The target was a BLUF domain-containing protein from Roseobacteraceae.

Target sequence: MLFFLVYRSTAVVPQRSAYEALIYLQARDRNAKKEITGYLHRECQFYVQYLEGPENVIKDLMRTIDRDWRHKDVQELFHGHVSARRFPGWDMAFTDAETSSFRARQVVLGSEPDISKASTEKILEFMDETALSEKARLMAYTK

Starting minibinder sequence: SEQEEKDMKFFQVVMEYAFLSKVLKELIKEDKKFEPFYKEMDKIWKDFEDGKIDNDQALDKFAKLSRDILEERKK

Co-folded model of the target and the binder:
């Protein structure tokens, strides 16, 4: 059984900055070494992240994430156990609103567009759908 | 299966290239000392695209490049 956790936070660093680039570079390097996969999305001033892997490793990592100066107001939204990875092979997927906007998608669907108020279910649905479209885009690009 | 694992690794190589491209573009805006890393990334991709290295070799080279970038940033 794998443990998973979803959290939301408020970004301190500017979008598409060197500081932000280092967040996901460091996360991918770390996650590859620790059997963690996940998805990080930035929507305006908010980060939402899904993490999955060994329970003690994820829990230890959350202490580091809680202390990271590059964001604040870290709030766990949900945690649980899964029998298979949601994002296999993604050491850390990263998208922002220029790639795929949570707000824009929810407006089309008639759902809550403010990611700071959205349910965990809607955030995960968004991540699932965006991961599929990103995978398709990347694989088509290599042709 | 072996084919499913090979397909996953191929996707990971493509994802690493796109990811490092995005990272290095941001780092280069701040400091041009990162430009050689972009050239190295492109060479790894070209070697992979040309079949000179396989999925595992490309992943290893991109992982090393990531660590080299992080080390350079500490300077």
């Amino acid at each position: 059984m794998l443990f998973f956790l979803v959290y939301r936070s408020t970004a301190v660093v500017p979008q598409r900055s060197a500081y932000e680039a280092l967040i996901y570079l460091q996360a991918r390097d770390r996650n590859a070494k620790k059997e963690i996969t996940g998805y990080l999305h930035r929507e305006c001033q908010f980060y939402v992240q899904y993490l999955e892997g060994p329970e003690n490793v994820i829990k230890d990592l959350m202490r580091t994430i809680d202390r990271d100066w590059r964001h604040k107001d870290v709030q766990e939204l949900f945690h649980g156990h899964v029998s298979a990875r949601r994002f296999p092979g993604w050491d850390m997927a990263f998208t922002d609103a220029e790639t795929s906007s949570f707000r824009a998608r929810q407006v089309v669907l008639g759902s809550e567009p403010d990611i700071s108020k959205a349910s965990t279910e809607k955030i995960l649905e968004f991540m699932d759908e965006t991961a599929l479209s990103e995978k398709a885009r990347l694989m088509a690009y290599t042709k | 299966s072996e084919q499913e694992e090979k397909d996953m690794k191929f996707f990971q190589v493509v994802m690493e290239y796109a990811f490092l491209s995005k990272v290095l573009k941001e780092l280069i805006k701040e400091d041009k000392k990162f430009e050689p890393f972009y050239k190295e990334m492109d060479k790894i991709w070209k070697d992979f695209e040309d079949g000179k290295i396989d999925n595992d070799q490309a992943l290893d080279k991109f992982a090393k490049l990531s660590r080299d970038i992080l080390e350079e940033r500490k300077k």

The structures and binding outcomes described here all came from a computational model, and none was measured.

We begin with E26I, in the binder's first helix, where Glu26 lay against the target's Arg16 and Ala21. Predicted affinity increased, and this variant became the running best. Isoleucine kept both neighbours and added target Ser17, although binder Val23 lost touch with target Tyr24. The glutamate had formed no salt bridge there, so a branched nonpolar side chain probably suited the surface better.

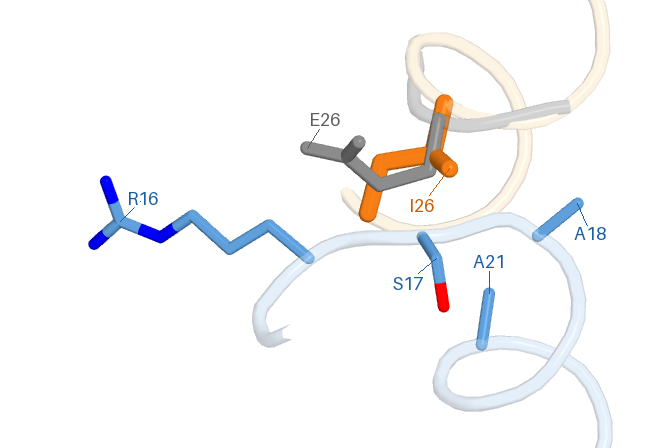
E26I, with the old side chain gray, the new one orange, and target Arg16, Ser17, Ala18 and Ala21 blue. Throughout, dashed lines are the polar contacts of just the one model drawn; some don't hold up in repeat predictions, and the text doesn't count them.

Next came E16S with R73A. Binder Glu16 formed a salt bridge with target Arg28 but sat near the target's negative Asp91, while Arg73, in the binder's third helix, touched target Leu22. The pair ranked higher and was carried forward. Ser16 hydrogen-bonded to Arg28, and Ala73 still reached Leu22. Relief of charge repulsion may have helped, but neither substitution was tested alone.

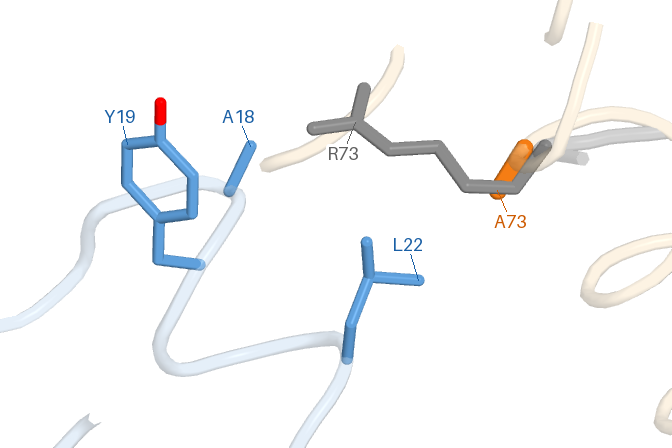
R73A beside target Ala18, Tyr19 and Leu22.

S66W and I69Y placed aromatic rings in the third helix, where binder Ser66 grazed target Leu25 and binder Ile69 rested on it. This variant ranked far worse than the running best. The model could not place it confidently, leaving no new contacts to interpret. Crowding around Leu25 was one possibility.

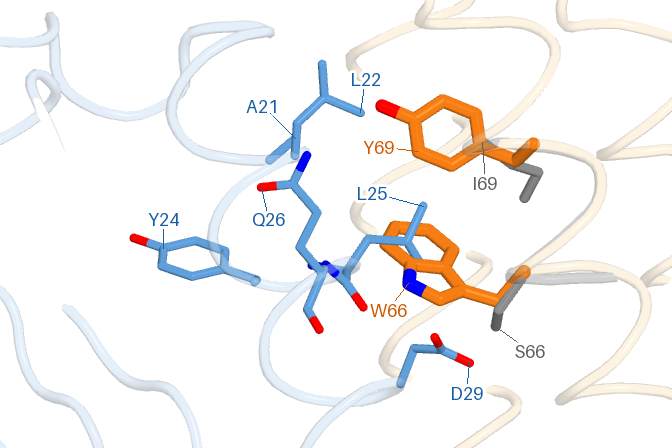
S66W and I69Y laid onto the earlier design's pose, with target Leu22, Tyr24, Leu25 and Asp29.

Now consider M8R with R67K. Met8, early in the binder's first helix, lay on the target loop at Pro88 and Gly89; binder Arg67 only brushed target Asp29 and Lys33. Predicted affinity decreased. Arg8 retained just a faint touch on Gly89, and Lys67 had no consistent partner. Losing methionine's nonpolar fit against proline seemed a likely cause, though the pairing left that unproven.

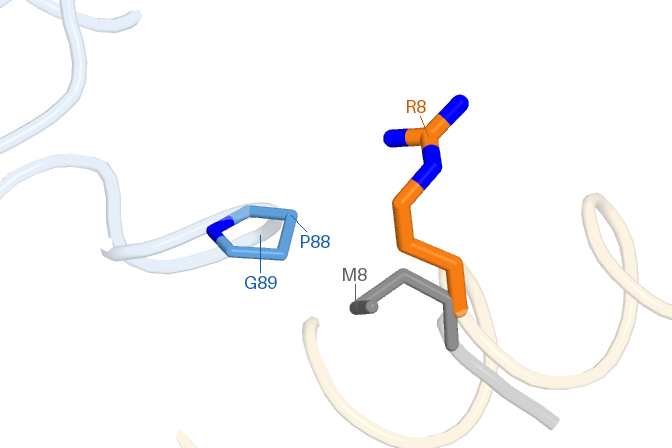
M8R next to target Pro88 and Gly89.

Another variant combined M15K and L70K. In the first helix, binder Met15 touched target Trp90; in the third, binder Leu70 sat against target Leu25, Gln26 and Asp29. It ranked far lower, and no reliable arrangement of the complex emerged. Burying a charge is costly, and either lysine might have paid that price.

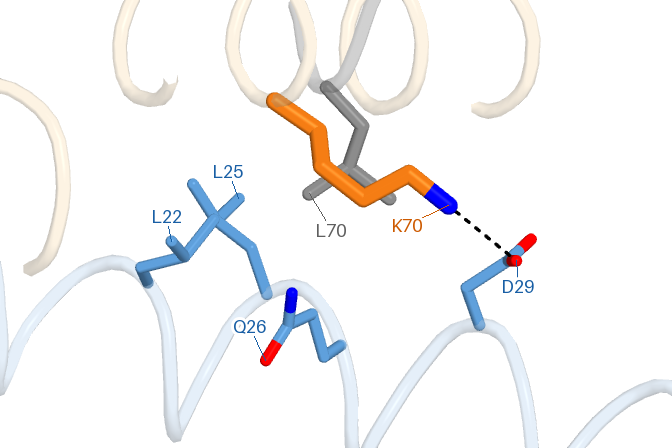
L70K among target Leu22, Leu25, Gln26 and Asp29.

F19Y added a hydroxyl to binder Phe19, which met target Tyr24, Leu25 and Arg28 from the first helix. The ranking was essentially unchanged, so phenylalanine stayed. Tyr19 kept Arg28, reached target Trp90 and hydrogen-bonded to the backbone of target Phe94, but gave up Tyr24 and Leu25. The gains and losses may have cancelled.

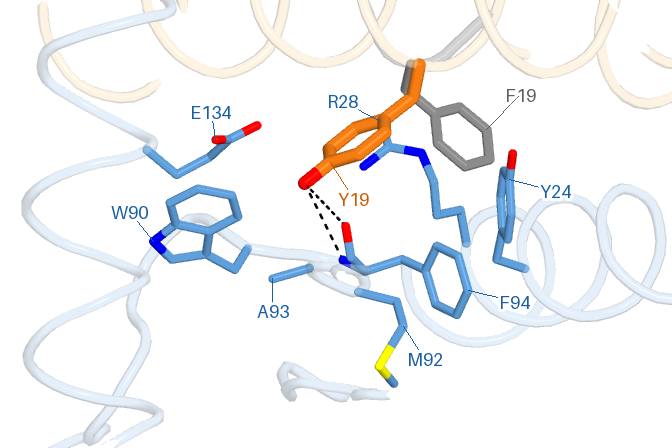
F19Y with target Tyr24, Arg28, Trp90 and Phe94.

What about F11D? Phe11, in the binder's first helix, nestled against target Trp90, Lys135 and Met139. With aspartate there, predicted affinity decreased. Asp11 still touched Met139 and even formed a salt bridge with Lys135, but it lost Trp90. A charge pair apparently could not replace an aromatic ring on this largely nonpolar patch.

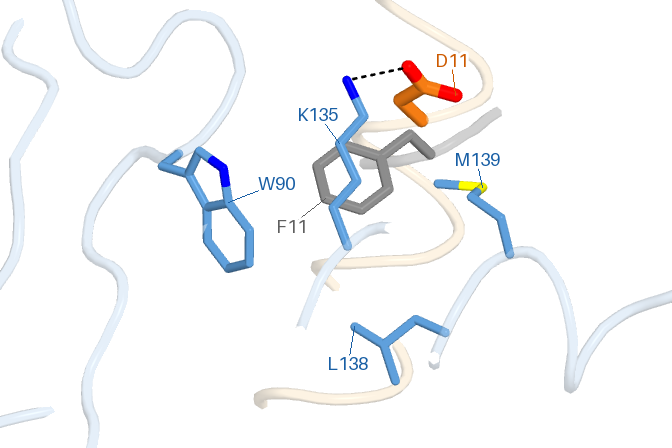
F11D facing target Trp90, Lys135, Leu138 and Met139.

F11R with L70S changed that same phenylalanine, along with the binder leucine resting on target Leu25, Gln26 and Asp29. Here predicted affinity decreased sharply. Arg11 kept target Met139 but brought its positive charge near target Lys135, while Ser70 scarcely reached target Leu22 and Leu25. Both sites lost hydrophobic packing, and both plausibly contributed.

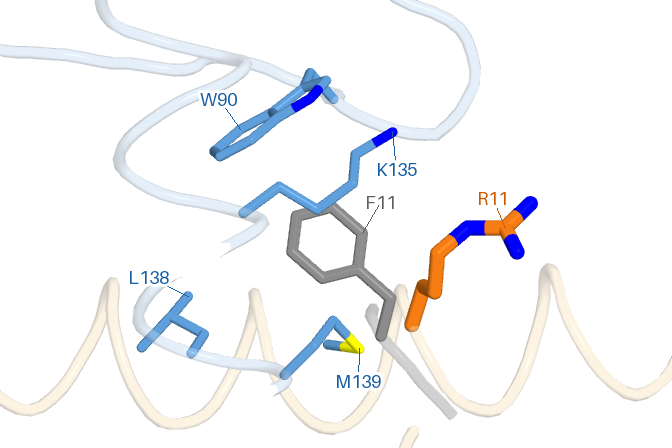
F11R facing target Trp90, Lys135, Leu138 and Met139.

S66I returned to the small binder serine at the edge of target Leu25. The variant ranked better and became the running best. Ile66 settled against Leu25, while binder Ile69 eased away from it and binder Val23 regained target Tyr24. A medium-sized hydrocarbon probably covered the leucine better than a hydroxyl could, without the bulk of the tryptophan tried earlier.

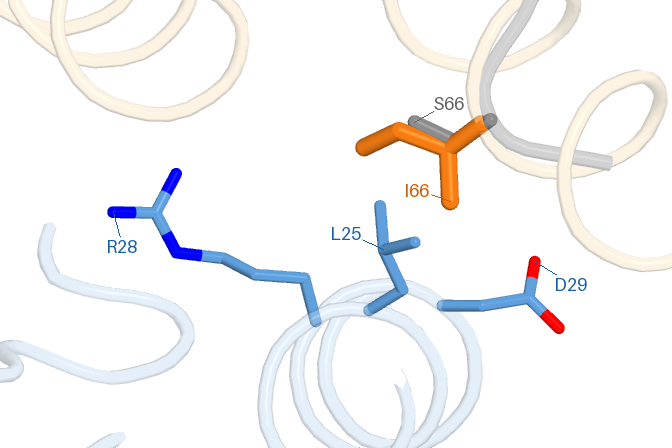
S66I alongside target Leu25, Arg28 and Asp29.

Q12H and L27F both fell in the first helix. Binder Gln12 hydrogen-bonded to the backbone of target Gly89, and binder Leu27 touched target Ala18 and Ala21. Together they ranked lower than the running best. His12 preserved the hydrogen bond, and Phe27 extended onto target Leu22 and Leu25, but binder Val23 lost target Tyr24 and Leu25. The larger ring may have disturbed its neighbour's fit, although the histidine could also have mattered.

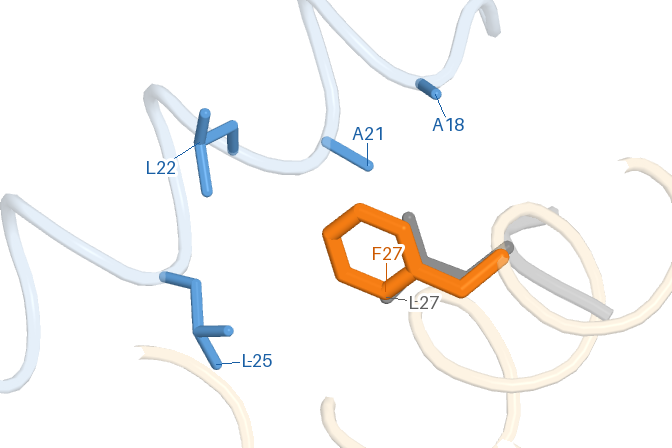
L27F with target Ala18, Ala21, Leu22 and Leu25.

Then came F10L with I69W. Binder Phe10 leaned on target Met139, whereas binder Ile69 by now only skimmed target Leu25. The result ranked far worse, with no trustworthy placement on the target. Both variants carrying a large aromatic at binder position 69 had fared this way, which suggested limited room, but each included another substitution.

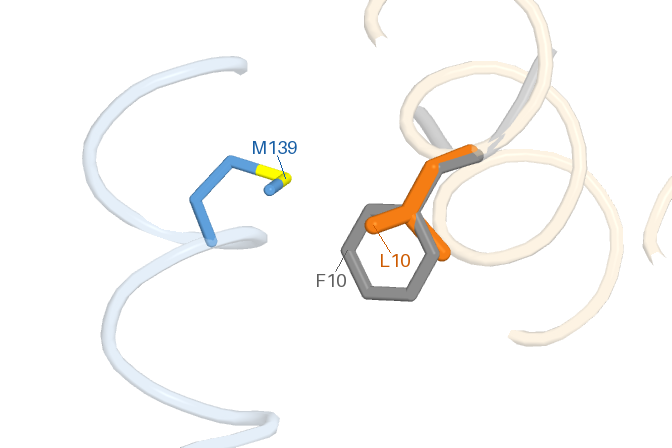
F10L laid onto the earlier design's pose, beside target Met139.

L70Y altered only binder Leu70, the partner of target Leu25, Gln26 and Asp29. There was a large decrease in predicted affinity. Tyr70 exchanged Asp29 for target Leu22, and binder Ile66 shifted from Leu25 to target Arg28. Taken with the lysine and serine variants, this suggested a site suited to leucine's size as well as its nonpolar character.

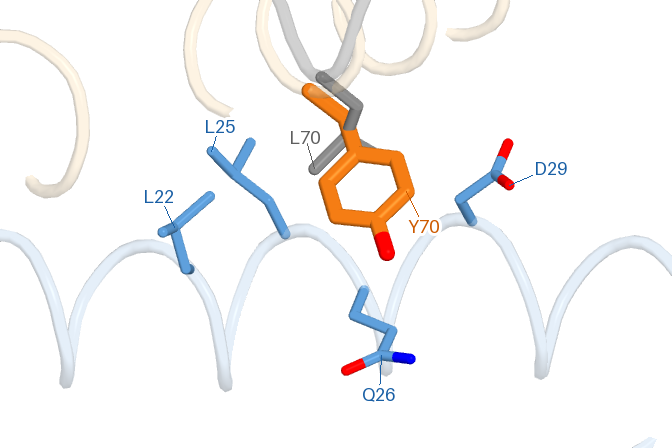
L70Y among target Leu22, Leu25, Gln26 and Asp29.

A18W enlarged the binder's own Ala18, a first-helix residue in faint contact with target Leu138. It ranked about level with the running best and was not kept. Trp18 lay against target Leu138 and Tyr141, so the ring evidently had room. The contacts did not explain why this extra packing brought no benefit.

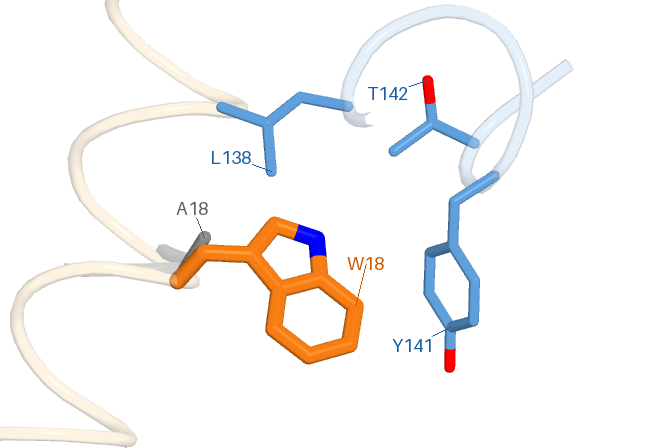
Binder substitution A18W near target Leu138, Tyr141 and Thr142.

L20Y and R67Y changed residues with only glancing contacts: binder Leu20 with target Leu25, and binder Arg67 with target Asp29 and Lys33. Predicted affinity decreased steeply. Tyr20 now pressed on Leu25 while binder Phe19 lost it, and Tyr67 found no lasting partner. The ring at position 20 may have displaced useful packing, though its effect was not isolated.

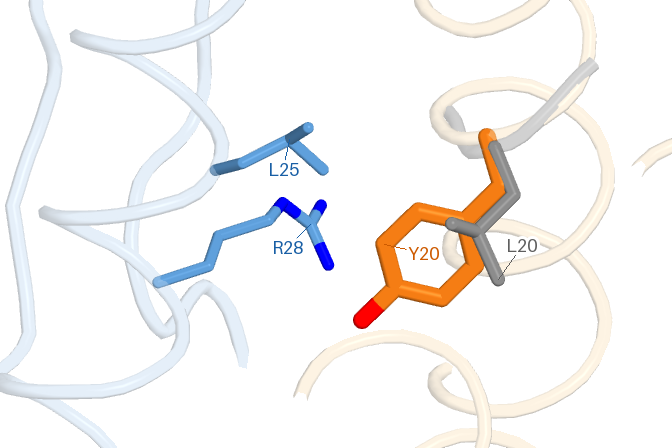
L20Y beside target Leu25 and Arg28.

With E30Y we move to the far end of the first helix, where binder Glu30 touched target Ala18 and hydrogen-bonded to its backbone. Predicted affinity held about steady, and the running best stood. Tyr30 remained against that alanine without the hydrogen bond, hinting that the bond contributed little.

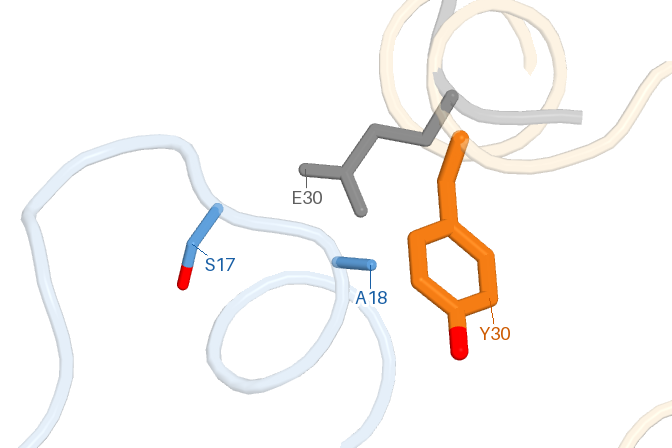
E30Y next to target Ser17 and Ala18.

M15F put a ring in place of the binder methionine lying on target Trp90. This ranked much the same, and methionine was retained. Phe15 kept Trp90 and also reached target Arg28, Met92 and Leu138. Perhaps nonpolar cover for the tryptophan was the main requirement, and methionine already supplied it.

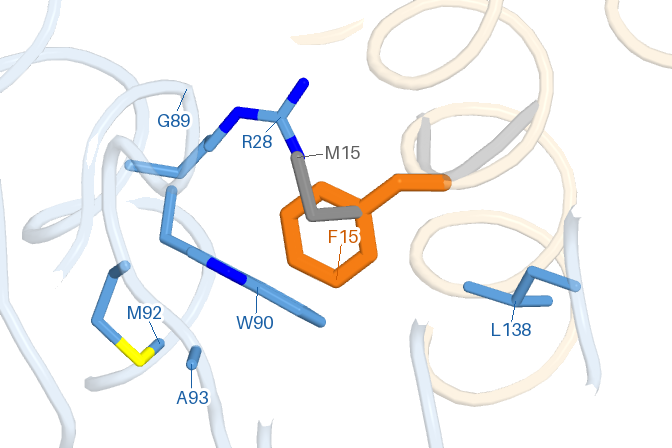
M15F surrounded by target Arg28, Trp90, Met92 and Leu138.

M15V shortened that same partner of target Trp90, while R67E reversed the binder's charge near target Asp29 and Lys33. The pair ranked neither clearly higher nor lower, and was set aside. Val15 still touched Trp90, consistent with a tolerance for different nonpolar shapes. Glu67 made a salt bridge with Lys33 but approached the negative Asp29, effects that may have offset each other.

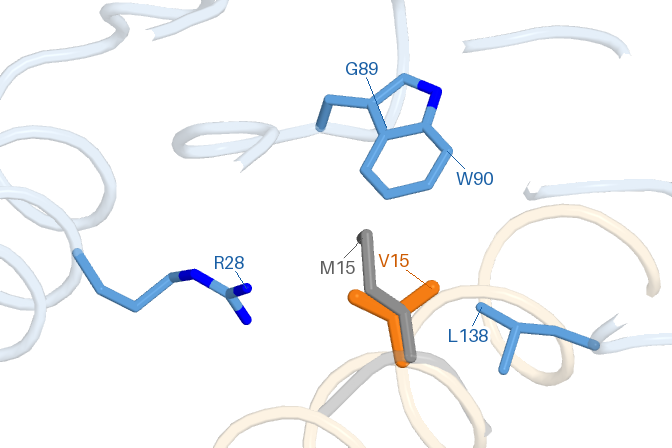
M15V with target Arg28, Gly89, Trp90 and Leu138.

E30S trimmed the binder glutamate that rested on target Ala18 and bonded to its backbone. The ranking hardly moved, so glutamate remained. Ser30 made only a light contact with that alanine. Since tyrosine had also made little difference, this position probably carried little of the interface.

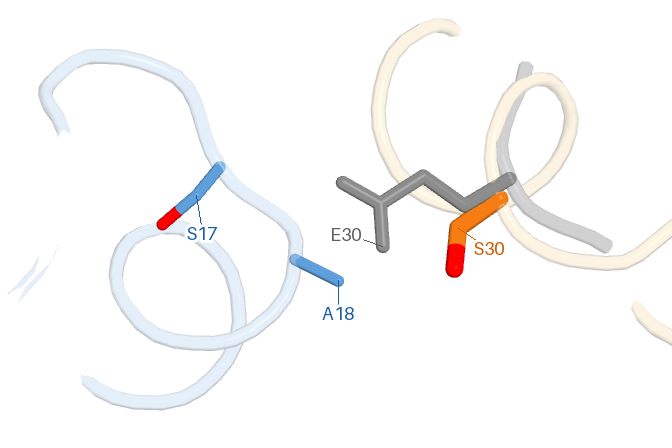
E30S next to target Ser17 and Ala18.

The best design overall, then, carried E26I, E16S, R73A and S66I. It ranked far better than the start, and its interface was predicted with confidence.

Final sequence: SEQEEKDMKFFQVVMSYAFLSKVLKILIKEDKKFEPFYKEMDKIWKDFEDGKIDNDQALDKFAKLIRDILEEAKK

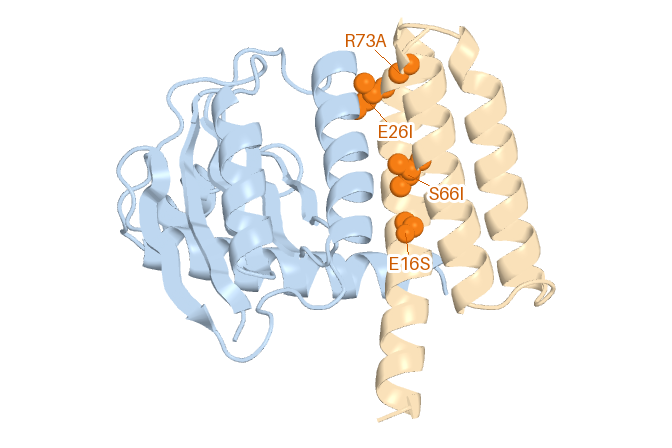
The whole final complex, with the target pale blue, the binder pale orange, and side chains that differ from the start as orange spheres.

So what did this target want from a binder? The predictions favored a mostly nonpolar face, built from the first and third helices, across two patches. On one, binder Met8, Phe11 and Met15 covered the target loop from Pro88 to Trp90, with binder Gln12 bonding to its backbone. Binder Phe10, Phe11, Val14 and Trp45 met the adjoining target helix between Lys135 and Thr142. Here the rankings favored phenylalanine at binder position 11 and probably methionine at 8, while 15 accepted nonpolar side chains of several sizes.

On the other patch, binder Phe19, Val23, Ile66 and Leu70 gathered around target Leu25, and binder Ile26 and Leu27 continued along to target Ala21. The predictions favored isoleucine at binder positions 26 and 66 and leucine at 70, with either phenylalanine or tyrosine at 19. Small, uncharged residues at 16 and 73 were favored as a pair, whereas binder positions 18 and 30 tolerated the changes tried without gaining from them.

What the predictions discouraged was charge in place of nonpolar packing, most clearly at binder position 11 and possibly at 8, 15 and 70. They also discouraged added aromatic bulk around target Leu25, shown directly at binder position 70 and suggested by paired substitutions at 20, 27, 66 and 69. At those positions, the best-ranked design used leucine or isoleucine throughout.